Ranking nanobody variants against RsfS

The target is ribosomal silencing factor RsfS from Pseudomonadota: MPKRSRGKQLQTWIHDALVDAKAQDITVLDVRKLSDFTDTMMIATGTSTRHVAAVAERVREMLREHGVRAVGVEGEQVGDWVLLDFGDVVVHVMRSQVRDFYNLEKLWSDAKPVDLAKAAKPGRASARRRSSKVAAQ

The starting nanobody, numbered sequentially rather than by an antibody scheme, is: QLQLVESGGGLVQAGGSLRLSCTASGRAFVMGWFRQGPGKEREFVALIIVRIGLKYYADSVKGRFTISRDNAKNTLYLQMNSLKSEDTAVYYCAADRDPYSSLNDYEYWGKGTRVTVSS

The predicted pose of the binder on its target:
Amino acid sequence: MPKRSRGKQLQTWIHDALVDAKAQDITVLDVRKLSDFTDTMMIATGTSTRHVAAVAERVREMLREHGVRAVGVEGEQVGDWVLLDFGDVVVHVMRSQVRDFYNLEKLWSDAKPVDLAKAAKPGRASARRRSSKVAAQ
Amino acid sequence: QLQLVESGGGLVQAGGSLRLSCTASGRAFVMGWFRQGPGKEREFVALIIVRIGLKYYADSVKGRFTISRDNAKNTLYLQMNSLKSEDTAVYYCAADRDPYSSLNDYEYWGKGTRVTVSS
């Protein structure tokens, strides 16, 4: 099987986990022509930092049940943006304010949405102001 | 604590090129370049999501500037080509260990390196 066929299977499992965890605005982008790092970006919104963390954990749990472990995980402690790297697929679970600000979809405007990208109704997570600031060196 | 040290600033003629470097003392989720020109507010230039190499650029520098990172040296670069007088600014390296909703609220900042573009 071509490597991209395995990536399609990963997409399906990840999408199922995102839906099961009630993630919102699920978008799947084929970035093969734009990225040497991965084939697919999957982007979803959580309604709070706690929800973002829960969505990410559900994805990891689902993939673990299929014998797949993430090769990298970033952002879990804060929960504003969790990045899960599965190699062929990178998953971004973000609060709506963070997602709007970074606008990953605009960066990849040439990428085509994959048909699996059925989003839950758009949700708005309340933005939380972080109190930490850069200290003088 | 994450420390950031910029270098590579200087005087360059319009149309010329310059490469800025920023050495980091530790790991970050996102690293970027900002700049503050004479009489202007600090503005975003470029950033990179360290884990995946995903890059973002301000519209004013897109196509002329390239951000990159050397993982082995823990060093961030900004290659600046086709420089214009309006690129004259102090350039700051910035980093955050976790993403936040505002680019201006990065947790760690360097002291800056001056770039002057003469006509």

All structures and binding outcomes here are computed predictions, not laboratory measurements.

The first candidate, S101T, is predicted to boost binding. The binder's serine touches and hydrogen bonds to Q97 on a target helix. Threonine instead rests against target V98, and the backbone of binder Y100 gains a hydrogen bond to target Y102. The extra methyl group plausibly suits the nonpolar valine. This candidate becomes the running best.

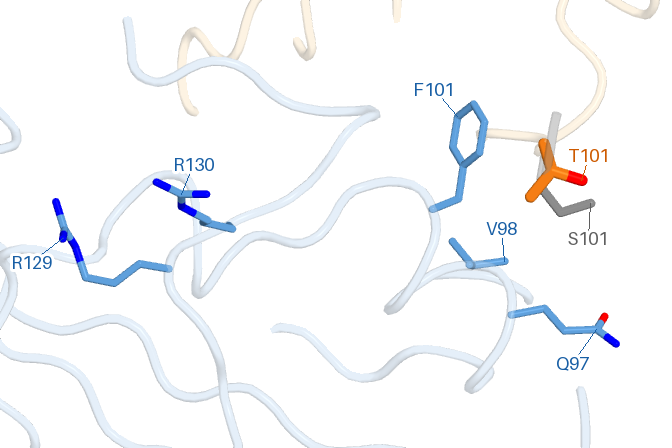
S101T, with the old side chain gray, the new one orange, and target residues including Q97, V98 and F101 blue. Throughout, dashed lines are the polar contacts of just the one model drawn; the discussion ignores those that don't recur across predictions.

Adding L54I outperforms the running best in silico and is kept. Leucine lies against target L107, whereas isoleucine, branched closer to the backbone, meets its helical neighbor W108. Elsewhere, the backbone hydrogen bond to target Y102 passes from binder Y100 to P99, Y100 settles against target D80 and V98, and binder T101 leaves V98. The benefit may come from local shape or from these wider adjustments.

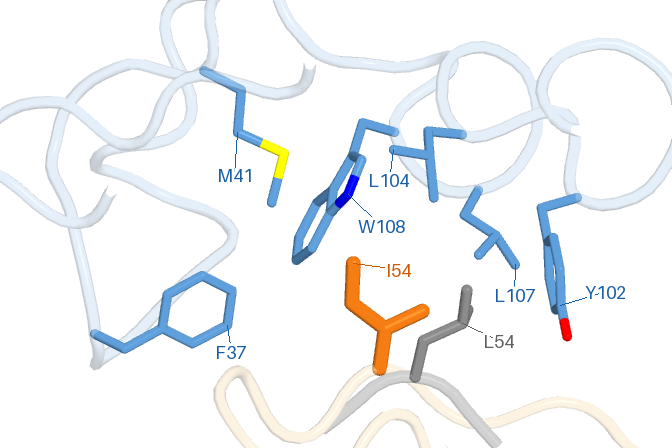
L54I among target F37, M41, L107 and W108.

Y56D is predicted to diminish binding sharply. The binder's tyrosine packs against target Y102 and L107 and hydrogen bonds to the Y102 backbone. With aspartate, the nanobody cannot be placed reliably. A short, charged side chain is probably a poor substitute on this largely nonpolar helix surface.

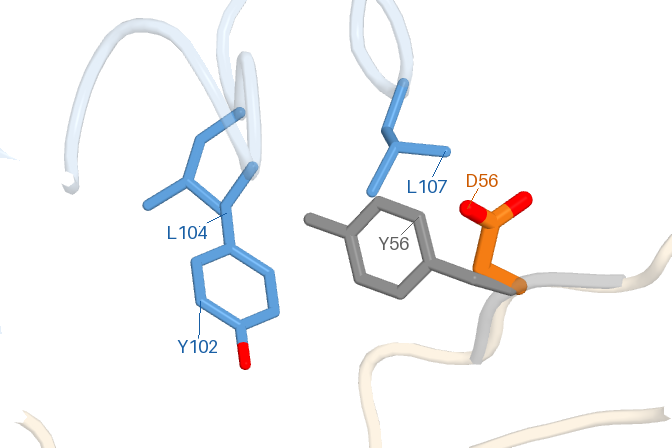
Y56D laid onto the earlier pose, beside target Y102, L104 and L107.

Next, F29W underperforms by a wide margin in silico. The binder's phenylalanine nestles among target E74, G75, W81 and L83, while the tryptophan variant has no dependable pose. Both residues are aromatic, so the likely problem is fitting a larger ring system into that space.

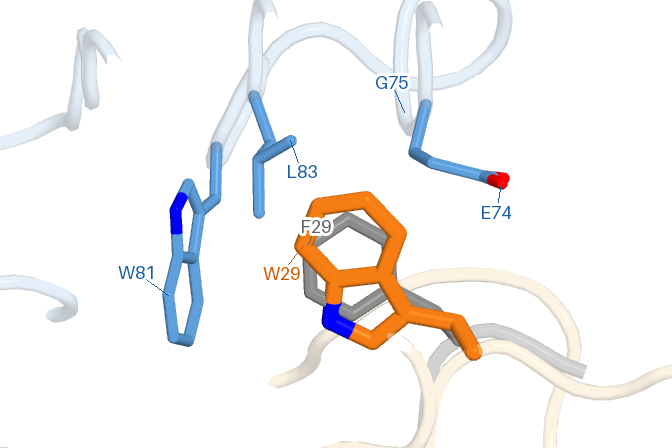
F29W with target E74, G75, W81 and L83.

With L47Y, predicted binding is greatly diminished. Tyrosine keeps leucine's contact with target Y102 and adds a hydrogen bond to its backbone, but the pose shifts. Binder Y56 loses its own bond to that backbone, and binder I49 and R51 stop packing against target Y102 and L83, respectively. New contacts with target W81, V90 and M41 apparently do not compensate.

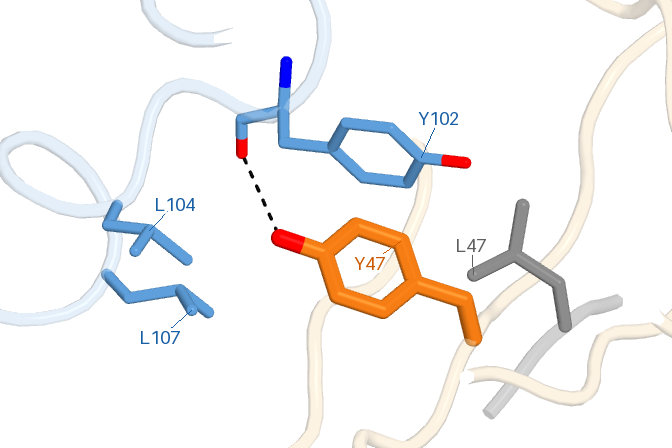
L47Y near target Y102, L104 and L107.

The R51L candidate heavily underperforms in silico. The binder's arginine forms salt bridges with E74 and D85 on the target's strands, hydrogen bonds to the V71 backbone and leans on L83. Leucine could supply only the nonpolar part of this, which may be why no convincing complex emerges.

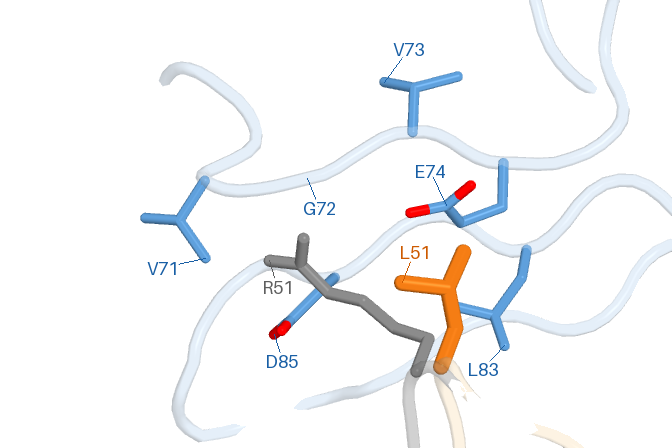
R51L laid onto the earlier pose, with target V71, E74, L83 and D85.

P99Y is expected to diminish binding severely. The binder's proline sits against target W81 and Y102, with a backbone hydrogen bond to the latter. The tyrosine variant's placement is uncertain. Added bulk could be responsible, as could losing proline's restraint on the loop.

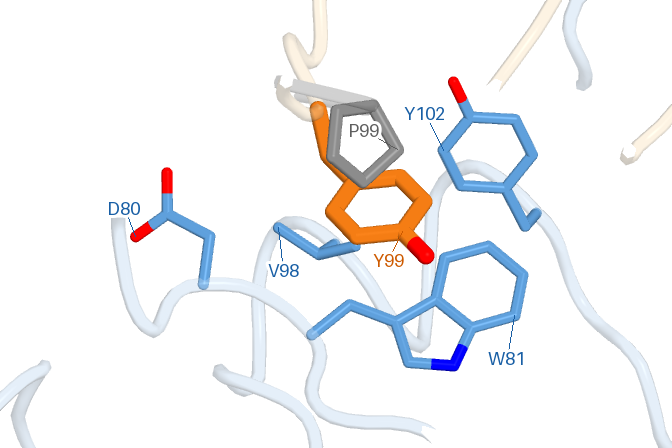
P99Y beside target D80, W81, V98 and Y102.

Y56F underperforms in silico, though less than Y56D. The ring still touches target Y102 and L107 and also reaches L104, but without a hydroxyl it cannot bond to the Y102 backbone. The pose moves, taking binder I49 off target Y102 and bringing binder I52 onto target V90. Together, the two mutations suggest that both ring and hydroxyl contribute.

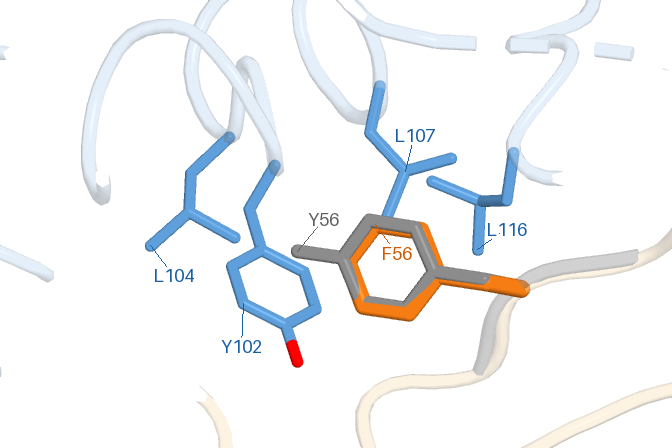
Y56F near target Y102, L104 and L107, with the old binder laid onto the new pose.

L47W is predicted to diminish binding. Like leucine, tryptophan touches target Y102, but in the shifted pose binder I49 and Y56 lose their contacts with that residue, including the hydrogen bond. Packing is gained at target G72 and V90. Both aromatic replacements at position 47 thus seem to dislodge useful neighbors.

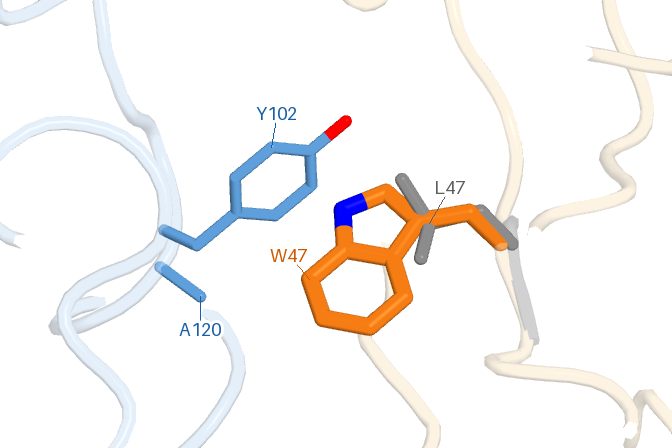
L47W near target Y102 and A120, with the old binder laid onto the new pose.

The combination F29M+R97M+L103P falls far short of the running best in silico, with no trustworthy pose. It changes the binder's ring beside target W81 and L83, an arginine that only grazes target V78, and a leucine resting on target F101. Lost packing or a loop distorted by proline could explain this, but no single mutation can be blamed.

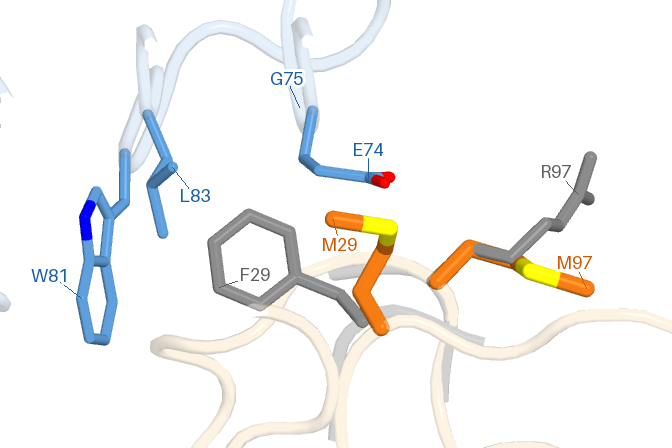
F29M+R97M laid onto the earlier pose, with target E74, G75, W81 and L83.

For F29W+I49T+P99I, modelled binding drops steeply. All three original binder residues touch target W81, and I49 and P99 also reach target Y102. The variant cannot be positioned with confidence. Since F29W alone does comparable damage, the effects of the other two mutations remain unknown.

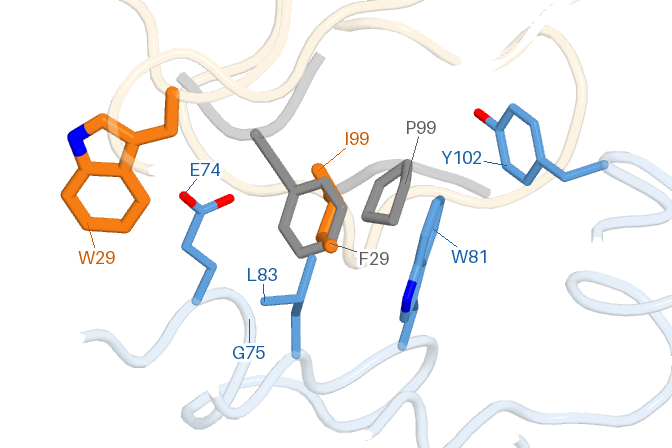
F29W+P99I with target E74, G75, W81, L83 and Y102.

I52K strongly underperforms in silico. The binder's isoleucine contacts target F37 and L83, both hydrophobic, and lysine leaves no reliable arrangement to inspect. Burying a charge there would presumably cost it water without offering a partner in return.

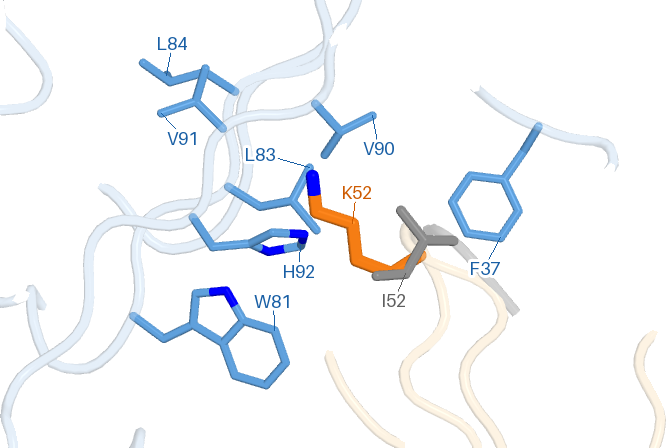
I52K laid onto the earlier pose, near target F37, W81, L83 and V90.

D98N+Y100E+Y108F is predicted to boost binding and becomes the running best. Binder D98 touches target V78 but sits near D80, another negative charge. Asparagine keeps the packing and hydrogen bonds to D80. Binder E100, however, gives up tyrosine's packing on target D80, Q97 and V98 and brings its own negative charge near D80. Binder position 108 has no consistent contact before or after.

As the pose shifts, E100 takes over binder P99's backbone bond to target Y102, binder I49 leaves Y102, and binder T101 regains target V98. Relief of repulsion at position 98 is a plausible explanation, but no candidate isolates it.

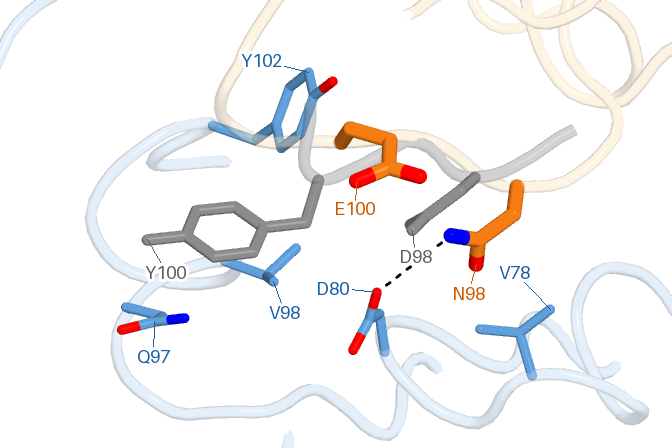
D98N+Y100E beside target V78, D80, Q97, V98 and Y102.

R51S greatly diminishes predicted binding. In the running best, this binder arginine pairs with target D85, bonds to the V71 backbone and touches G72 and L83. Serine yields no credible pose. With small polar and nonpolar replacements both faring poorly, the site appears to need arginine's reach and charge.

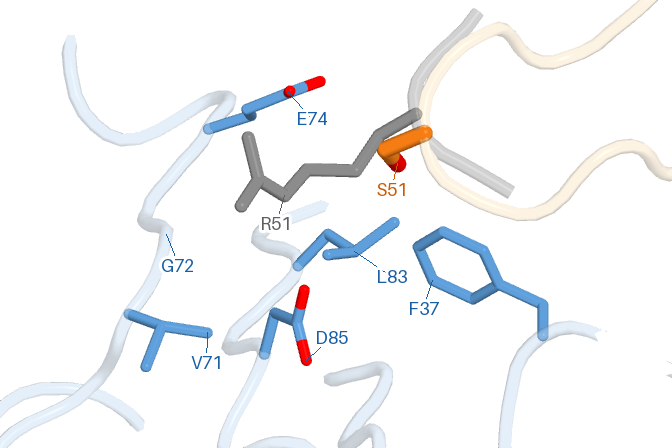
R51S with target V71, G72, E74, L83 and D85.

T101S outperforms the running best in silico and is carried forward. Threonine contacts target V98 and F101, and serine keeps both while adding Q97. Binder R51 gains a salt bridge to target E74 and packing on D85 but loses its V71 bond, and binder N98 loses its bond to target D80. This reverses S101T, yet each is favored in its turn. The preference probably depends on the intervening mutations, so the methyl group is no general advantage.

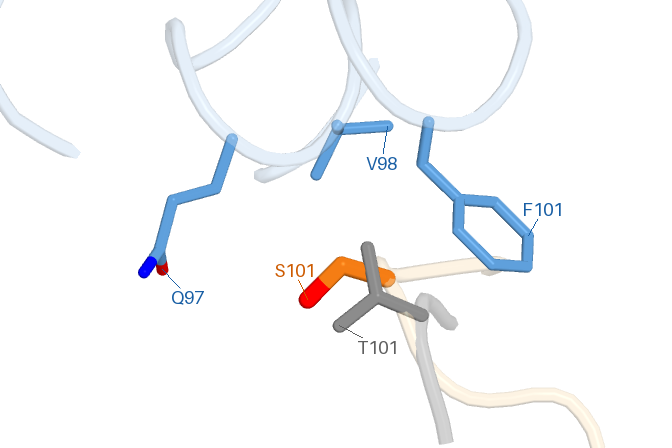
T101S beside target Q97, V98 and F101.

The best design overall carries L54I+D98N+Y100E+Y108F, has a confidently predicted interface and far outperforms the start in silico: QLQLVESGGGLVQAGGSLRLSCTASGRAFVMGWFRQGPGKEREFVALIIVRIGIKYYADSVKGRFTISRDNAKNTLYLQMNSLKSEDTAVYYCAADRNPESSLNDYEFWGKGTRVTVSS

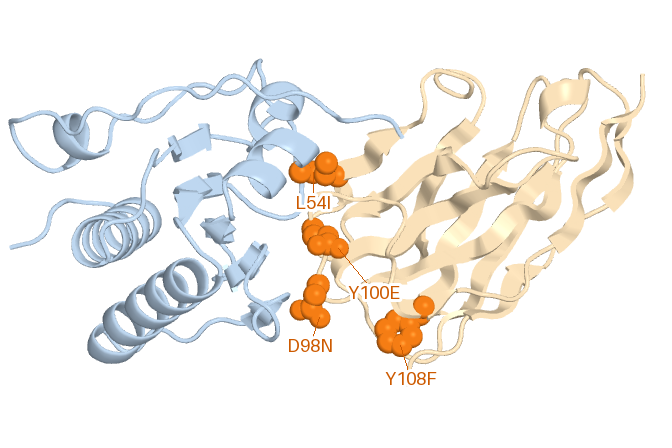
The final complex, with the target pale blue, the binder pale orange and side chains that differ from the start as orange spheres.

The predictions favor a binder with closely fitted hydrophobic side chains over the target's strands: F29, I49 and P99 around target W81, and I52 against target F37, L83 and V90. Beside these, binder R51 supplies a long, positive side chain for target E74 and D85, and binder R27 also pairs with E74. On the target's helices, they favor tyrosine at binder position 56, with both ring and hydroxyl engaging target Y102, and isoleucine at 54 against target W108. Position 101 takes serine or threonine depending on its surroundings, while neutral asparagine at 98 is supported only as part of a combination.

The changes to avoid, by these predictions, are larger aromatics at binder positions 29, 47 and 99, charges like lysine at 52 or aspartate at 56, and removal of the arginine at 51 or the hydroxyl at 56.